Redesigning an antibody against a DUF1659 protein

The target is a DUF1659 domain-containing protein from Bacillaceae, or possibly one domain of it: MAQTILIDRQLRLVYDLGLNKEGKQVFKSKTYSNVKPAADSDQLMAAALILSGLQQYPLFAAERLDVNEIQN

The starting antibody Fv, with each chain numbered sequentially: VH: QVQLVQSGAEMKKPGSSVKVSCKASGGTLTYYLVDWVRQAPGQGLEWMGGIFALLDETKYAEKFQGRLTITADRATNTAYMELSSLRFEDTAIYYCARGLDDREAKRIPGYWGQGTLVTVSS VL: DIVMTQSPLSLPVTPGEPASISCRSNQSLLYNNRLNFLNWYLQRPGQSPQVLIYFASNRAPGVPDRFSGSGSGTDFTLKISRVEAEDVGVYYCMQNLRAPYTFGPGTKVDIK

Structure prediction before any mutation:
Amino acid sequence: MAQTILIDRQLRLVYDLGLNKEGKQVFKSKTYSNVKPAADSDQLMAAALILSGLQQYPLFAAERLDVNEIQN
Amino acid sequence: QVQLVQSGAEMKKPGSSVKVSCKASGGTLTYYLVDWVRQAPGQGLEWMGGIFALLDETKYAEKFQGRLTITADRATNTAYMELSSLRFEDTAIYYCARGLDDREAKRIPGYWGQGTLVTVSS
Amino acid sequence: DIVMTQSPLSLPVTPGEPASISCRSNQSLLYNNRLNFLNWYLQRPGQSPQVLIYFASNRAPGVPDRFSGSGSGTDFTLKISRVEAEDVGVYYCMQNLRAPYTFGPGTKVDIK
Repeated sequence: MAQTILIDRQLRLVYDLGLNKEGKQVFKSKTYSNVKPAADSDQLMAAALILSGLQQYPLFAAERLDVNEIQN
Repeated sequence: QVQLVQSGAEMKKPGSSVKVSCKASGGTLTYYLVDWVRQAPGQGLEWMGGIFALLDETKYAEKFQGRLTITADRATNTAYMELSSLRFEDTAIYYCARGLDDREAKRIPGYWGQGTLVTVSS
Repeated sequence: DIVMTQSPLSLPVTPGEPASISCRSNQSLLYNNRLNFLNWYLQRPGQSPQVLIYFASNRAPGVPDRFSGSGSGTDFTLKISRVEAEDVGVYYCMQNLRAPYTFGPGTKVDIK
């Protein structure tokens, strides 16, 4: 029976840079790898609040990305 | 109750560098924002930059970019700032501050060091 | 950069009377329609700043309940219900919504 094994957990923060010269919405993201597997949503939000405060642009989204390997 | 103890006063010449330490006891720096704030004689408070020690993520105010380096040593529970190319106008008291304990308030400067006077004169 | 202003810049007080300090930002400090990243500090003569209020209205641990904060968005107020002699010092508001974090110019509170 196959197993799903978490091999990396990432926190991705997306920032809203506003409109460019052409009037199009521009976003910037930064991804942090090696988040502890035991980190819950509250711990991730606490880190996101600290990290987003170090930016000059408003935070648009905080995302958790899980990378899993399928093994037998 | 976390306490922050900073290194002692420094007398410096223009063009030199200064490194100030900020050691925490009674609590860790690792999961909090640590900020550096200075105050020139008779003036208000000026944020210089901060570090999230868990990830070594830093931000510097534009006026200090290129001269300021903020680091943290998780093993010794100590944050550092180093300001290079010192000028007379860098004469100030330099404070470190750690975020509050509340999970949402970990970036709000809450626990302050005693301050380190850095005097730049010829 | 988010610019912070305070009024008054100097506030002579009589012990036992109320006091009020205004802080204004040129941009909203409200995060996610819930949290205002506006903090209040007292710096007593010769001392480090001490946090009084965070998130506009939360008293920090150990801060007496005569201190209260209110406001949202761009307009904030710190109130002292009955001033005591130990409340003398400079009061700063501070935003830490976005870097660079900025302080108001300070309000010096002193006994008449």

The structures described here are computed, and so is every verdict on whether a change increases, reduces or maintains binding; nothing was measured.

Step 1. Problem: Antibody residues carry H: for heavy or L: for light, and target residues have no prefix. H:K106 rests against I50, while H:R107 contacts I50 and G53 and hydrogen-bonds to the L49 backbone. What do H:K106I and H:R107T do? Solution: Predicted affinity falls sharply, and the starting design remains the current lead. The model cannot place the variant reliably. Threonine is probably too short to make arginine's backbone bond, though either substitution could be responsible.

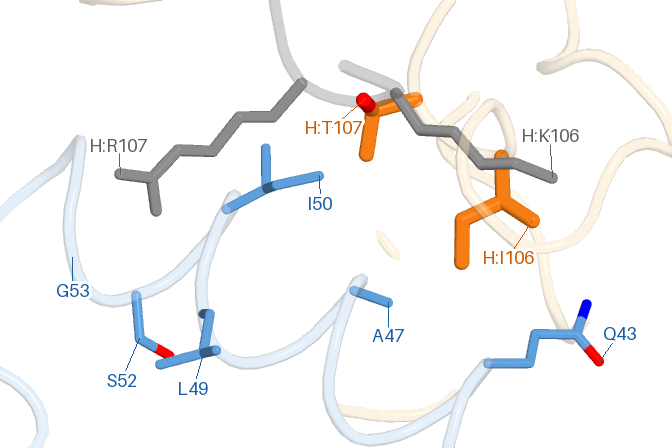
H:R107T and H:K106I near L49, I50 and G53, with old side chains in gray, new ones in orange and target residues in blue. Here and below, any dashes link polar atoms that lie close in one sampled model; the description keeps to bonds found in a majority of the models.

Step 2. Problem: H:L55 lies against Y32 and L51. L:R98 runs along Q56, Y57 and P58, and L:Y101 meets G53; they hydrogen-bond to the backbones of Q56 and G53, respectively. How does the combination of H:L55S, L:R98F and L:Y101D fare? Solution: It is predicted to weaken binding and is dropped. No dependable complex emerges, but trading a hydrophobic side chain for serine and putting a charge beside G53 are both plausible costs.

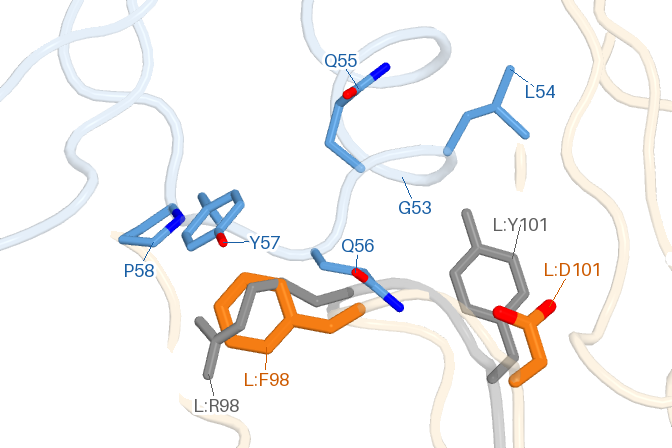
L:R98F and L:Y101D beside the target stretch from G53 to P58.

Step 3. Problem: H:E57 forms a salt bridge with K30 and leans on Y32 and L51, whereas L:F37 only grazes L49. What follows from H:E57D with L:F37L? Solution: The variant is far less likely to bind, by the model, and is discarded. Its position on the target is uncertain. Aspartate keeps the charge but is one carbon shorter, so it may struggle to reach K30, although L:F37L could share the blame.

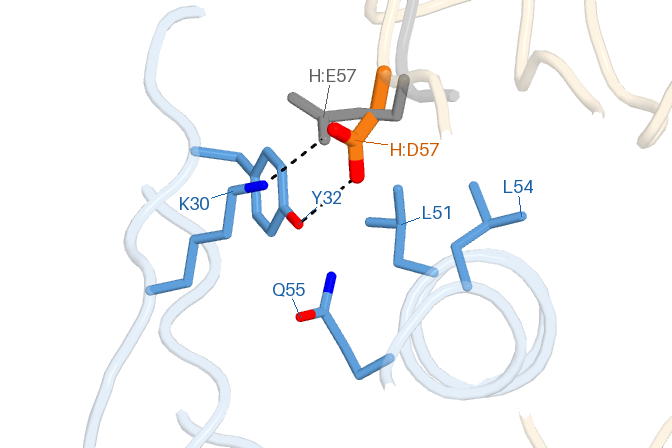
H:E57D with K30, Y32 and L51.

Step 4. Problem: H:L33 sits against I50 and L54, and L:F37 brushes L49. What is the effect of H:L33M and L:F37V? Solution: The pair is expected to hurt, so the current lead stands. Both sites stay hydrophobic, and without a trustworthy structure the contacts offer no explanation.

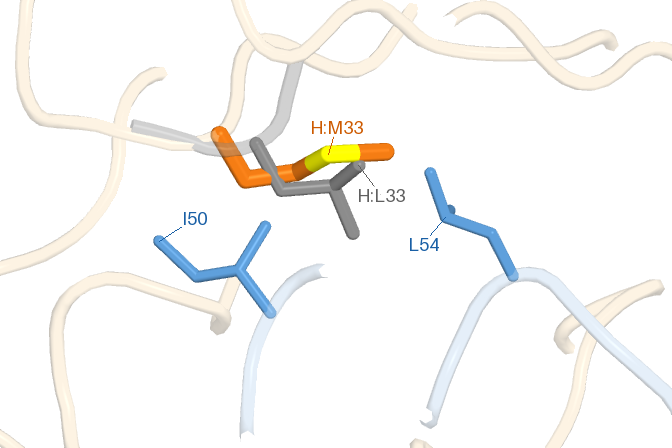
H:L33M next to I50 and L54.

Step 5. Problem: H:K106 contacts I50. What happens when H:K106G removes the side chain altogether? Solution: Predicted affinity is about the same, and the substitution is not adopted. Glycine hardly reaches I50, which suggests that the lysine contributes little there.

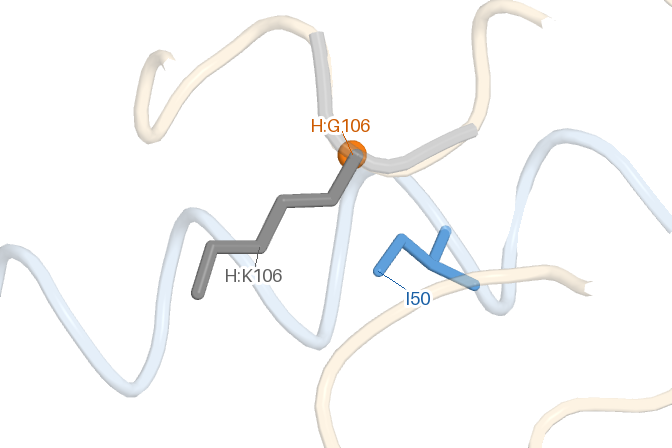
H:K106G beside I50.

Step 6. Problem: H:R103 lies against D42 and forms a salt bridge with it. What does H:R103K change? Solution: Predicted binding holds steady, and the current lead keeps its arginine. Lysine makes both the contact and the salt bridge, so the two long, positive side chains appear interchangeable here.

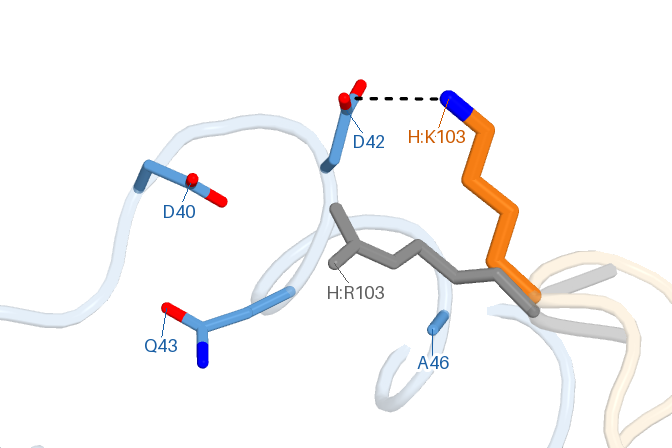
H:R103K near D40, D42, Q43 and A46.

Step 7. Problem: H:L55 touches Y32 in a target strand and L51 in a helix. How does the aromatic substitution H:L55F do? Solution: Predicted affinity rises, and this becomes the current lead. Phenylalanine meets the same two residues, and its broad ring probably covers them more fully. Elsewhere, H:Y31 gains a hydrogen bond to K36. The light chain gives up the bonds from L:R98 and L:A99 to the Q56 and Q55 backbones, along with the contact between L:R98 and Y57, so these seem dispensable.

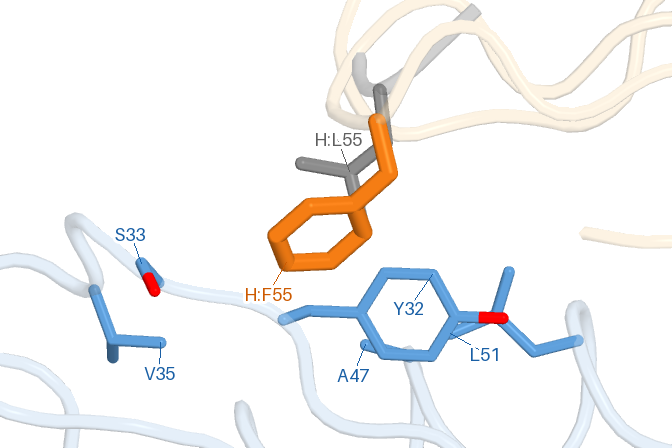
H:L55F among Y32, V35, A47 and L51.

Step 8. Problem: H:R103 pairs with D42, and L:Y101 contacts G53 and hydrogen-bonds to its backbone. What comes of H:R103Y together with L:Y101F? Solution: They are predicted to strengthen binding, and both enter the current lead. The salt bridge and hydrogen bond disappear, but H:Y103 spreads across D42, M45 and A46, L:F101 still meets G53, and H:K106 picks up A46. Wider coverage of the helix may outweigh the lost polar bonds, though neither substitution can be credited alone.

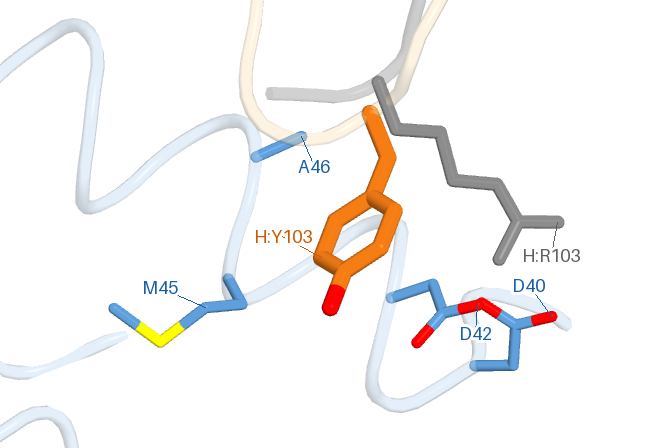
H:R103Y with D42, M45 and A46.

Step 9. Problem: H:Y31 hydrogen-bonds to K36, H:L33 contacts I50 and L54, and H:F55 covers Y32 and L51. Where do H:Y31I, H:L33V and H:F55L take the design? Solution: Predicted affinity drops steeply, and none is kept. The model finds no convincing arrangement for the complex. All three side chains shrink, probably thinning the interface, and H:F55L undoes the substitution favored in step 7.

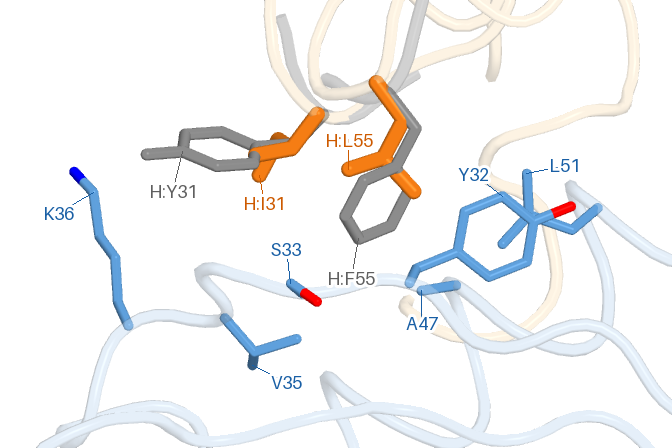
H:F55L and H:Y31I near Y32, V35, K36 and L51.

Step 10. Problem: H:Y32 skims I50, H:F52 rests on A47, I50 and L51, and L:F37 now has no consistent target contact. What is the result of H:Y32S, H:F52L and L:F37W? Solution: The set is expected to help and becomes the current lead. Each new residue has the same contacts as its predecessor, which for L:W37 means nothing steady. Around them, H:F55 reaches V35 and L11, and L:F101 adds L54, while H:Y31 loses its bond to K36 and H:Y103 loses A46. The antibody may settle more snugly over the hydrophobic surface, but which substitution allows this is unclear.

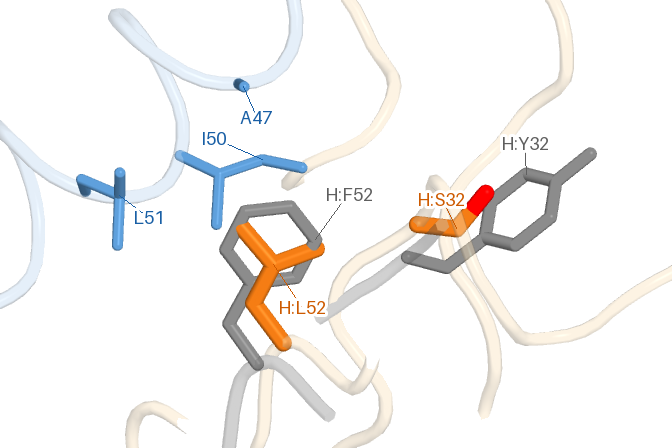
H:F52L and H:Y32S beside A47, I50 and L51.

Step 11. Problem: H:F55 contacts L11, Y32, V35 and L51, H:Y103 contacts D42 and M45, and H:K106 contacts A46 and I50. How do H:F55L, H:Y103P and H:K106Y compare? Solution: Predicted affinity falls, leaving the current lead in place. H:L55 retains only Y32, H:P103 scarcely reaches D42 and A46, and H:Y106 meets the same partners as lysine. H:Y31 gains Q43, but H:E104 loses L49. The surface left uncovered by the two departing rings is a likely cause.

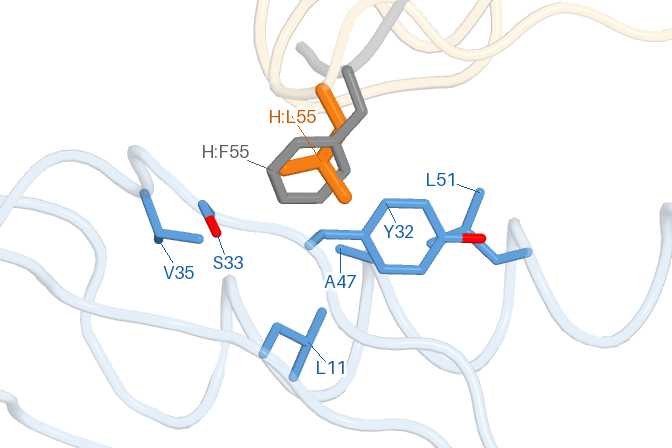
H:F55L among L11, Y32, V35 and L51.

Step 12. Problem: H:Y31 makes only glancing contact with K36, Q43 and I50. H:E57 bridges to K30 beside Y32 and L51, and H:R107 bonds to the L49 backbone beside I50 and G53. What do H:Y31D, H:E57M and H:R107V bring? Solution: They are predicted to weaken binding greatly and are set aside. There is no reliable structure to inspect, but methionine cannot form the salt bridge and valine's side chain cannot donate the hydrogen bond. That fits steps 1 and 3 without isolating either position.

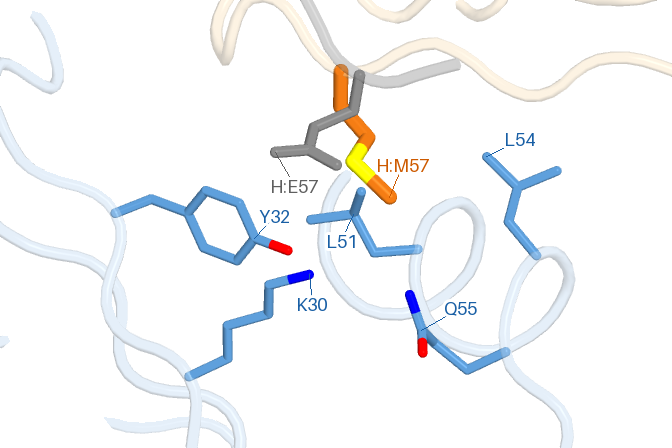
H:E57M with K30, Y32 and L51.

Step 13. Problem: H:S32 is in marginal contact with I50. What difference does H:S32N make? Solution: Predicted affinity is essentially unchanged, and serine stays. Asparagine is just as peripheral to I50, so this position seems to accept either small polar residue.

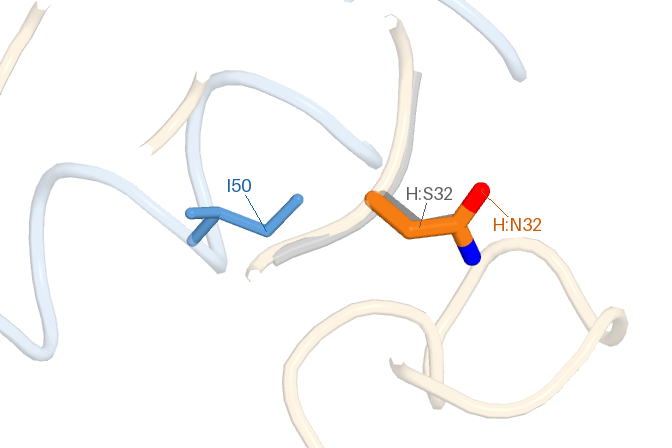
H:S32N near I50.

Step 14. Problem: H:S32 grazes I50, H:L52 lies on A47, I50 and L51, and H:F55 spans L11, Y32, V35 and L51. What happens with H:S32Y, H:L52I and H:F55I? Solution: The design is much less likely to bind, by the model, and is not carried forward. H:Y32 still only grazes I50, H:I52 loses L51, and H:I55 loses L11 and V35, while H:R107 gains a hydrogen bond to S52. Isoleucine branches close to the backbone and may fit these sites poorly, so hydrophobicity alone seems insufficient.

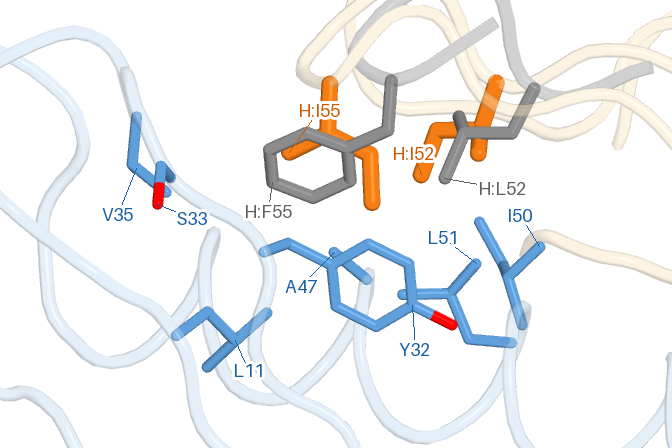
H:F55I and H:L52I with L11, Y32, V35, A47, I50 and L51.

Step 15. Problem: H:F55 nestles among L11, Y32, V35 and L51, H:K106 meets A46 and I50, and L:R98 touches Q56. How are H:F55W, H:K106W and L:R98D received? Solution: The trio is expected to hurt badly, and the current lead is retained. The model cannot settle on a binding position. Tryptophan may be too bulky at either site, and the charge reversal beside Q56 may also matter.

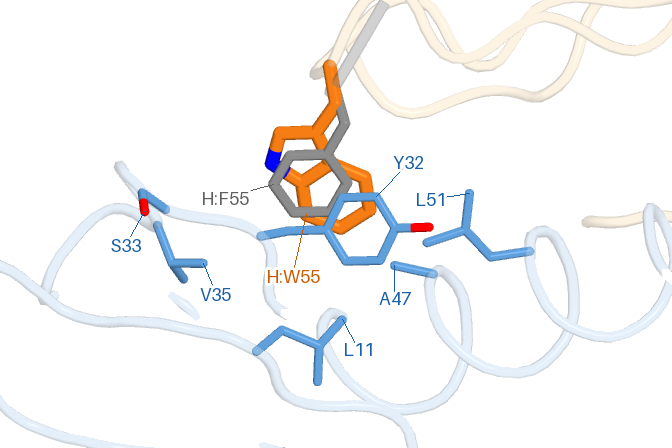
H:F55W laid onto the earlier design's pose, near L11, Y32, V35 and L51.

Step 16. Problem: H:L33 contacts I50 and L54, H:Y103 covers D42 and M45, and L:Y31 rests on L49. What do H:L33M, H:Y103S and L:Y31H add up to? Solution: Predicted affinity declines, and the variant is dropped. H:M33 keeps both partners, but H:S103 makes only faint contact with D42 and A46, and L:H31 has no stable partner. H:E104 also slips off L49. Reduced coverage of M45 and L49 probably explains more than the methionine does.

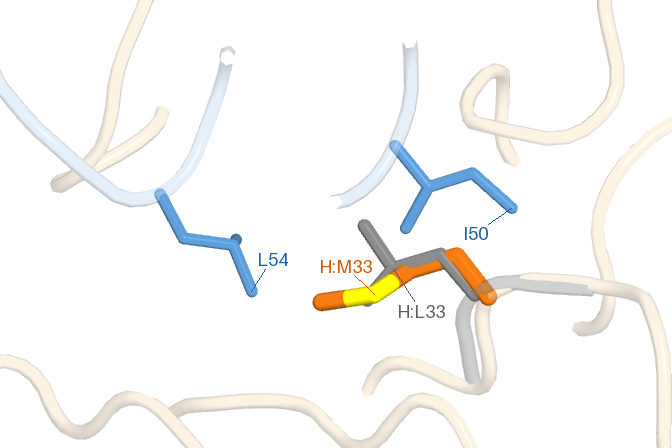
H:L33M against I50 and L54.

Step 17. Problem: H:L33 sits on I50 and L54. What does the larger side chain of H:L33F do there? Solution: Predicted binding stays about level, so leucine remains. Phenylalanine touches the same two residues, suggesting that there is room for a ring but little more to gain from it.

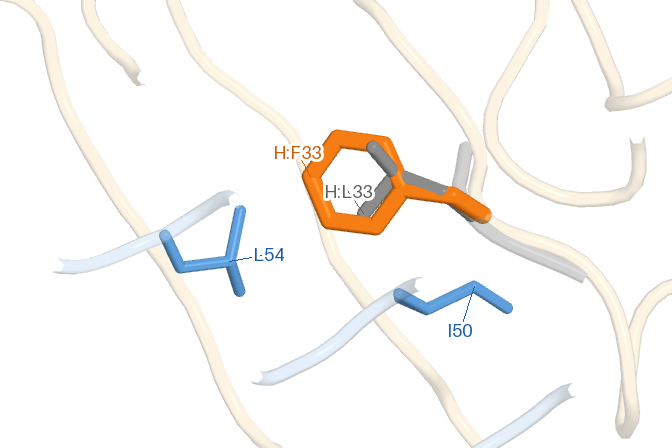
H:L33F beside I50 and L54.

The best design overall is the one from step 10, carrying H:Y32S, H:F52L, H:L55F, H:R103Y, L:F37W and L:Y101F. It is predicted to bind far better than the starting antibody, and its interface is modelled with confidence.

Its sequence is: VH: QVQLVQSGAEMKKPGSSVKVSCKASGGTLTYSLVDWVRQAPGQGLEWMGGILALFDETKYAEKFQGRLTITADRATNTAYMELSSLRFEDTAIYYCARGLDDYEAKRIPGYWGQGTLVTVSS VL: DIVMTQSPLSLPVTPGEPASISCRSNQSLLYNNRLNWLNWYLQRPGQSPQVLIYFASNRAPGVPDRFSGSGSGTDFTLKISRVEAEDVGVYYCMQNLRAPFTFGPGTKVDIK

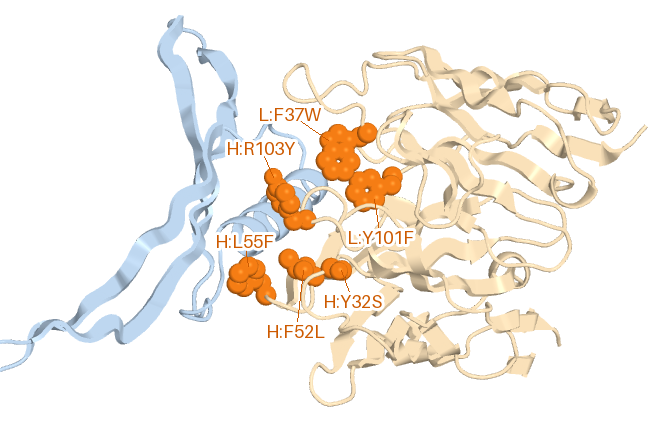
The whole final complex, with the target in pale blue, the antibody in pale orange and the side chains that differ from the start as orange spheres.

For this target, the predictions favor well-fitted hydrophobic coverage of the helical surface from M45 to L54 and the neighboring patch of L11, Y32 and V35. Phenylalanine at H:55 has the clearest support, as the only substitution that raises predicted affinity on its own. The preferred design also has leucine at H:52 over A47, I50 and L51, and leucine at H:33 over I50 and L54, where phenylalanine does about as well. Aromatic rings at H:103, L:31 and L:101 cover D42 and M45, L49, and G53 and L54, respectively.

The predictions also favor keeping two long polar side chains, H:E57 for its salt bridge to K30 and H:R107 for its bond to the L49 backbone. The backbone bond between L:A99 and G53 persists too. The salt bridge to D42 appears optional, as does the lysine at H:106.

The changes to avoid, by the model, are shortening or neutralizing H:E57 and H:R107, putting serine or proline at H:103, using isoleucine at H:52, and going smaller or larger than phenylalanine at H:55. These warnings come almost entirely from combined substitutions, so the evidence against each one alone is tentative.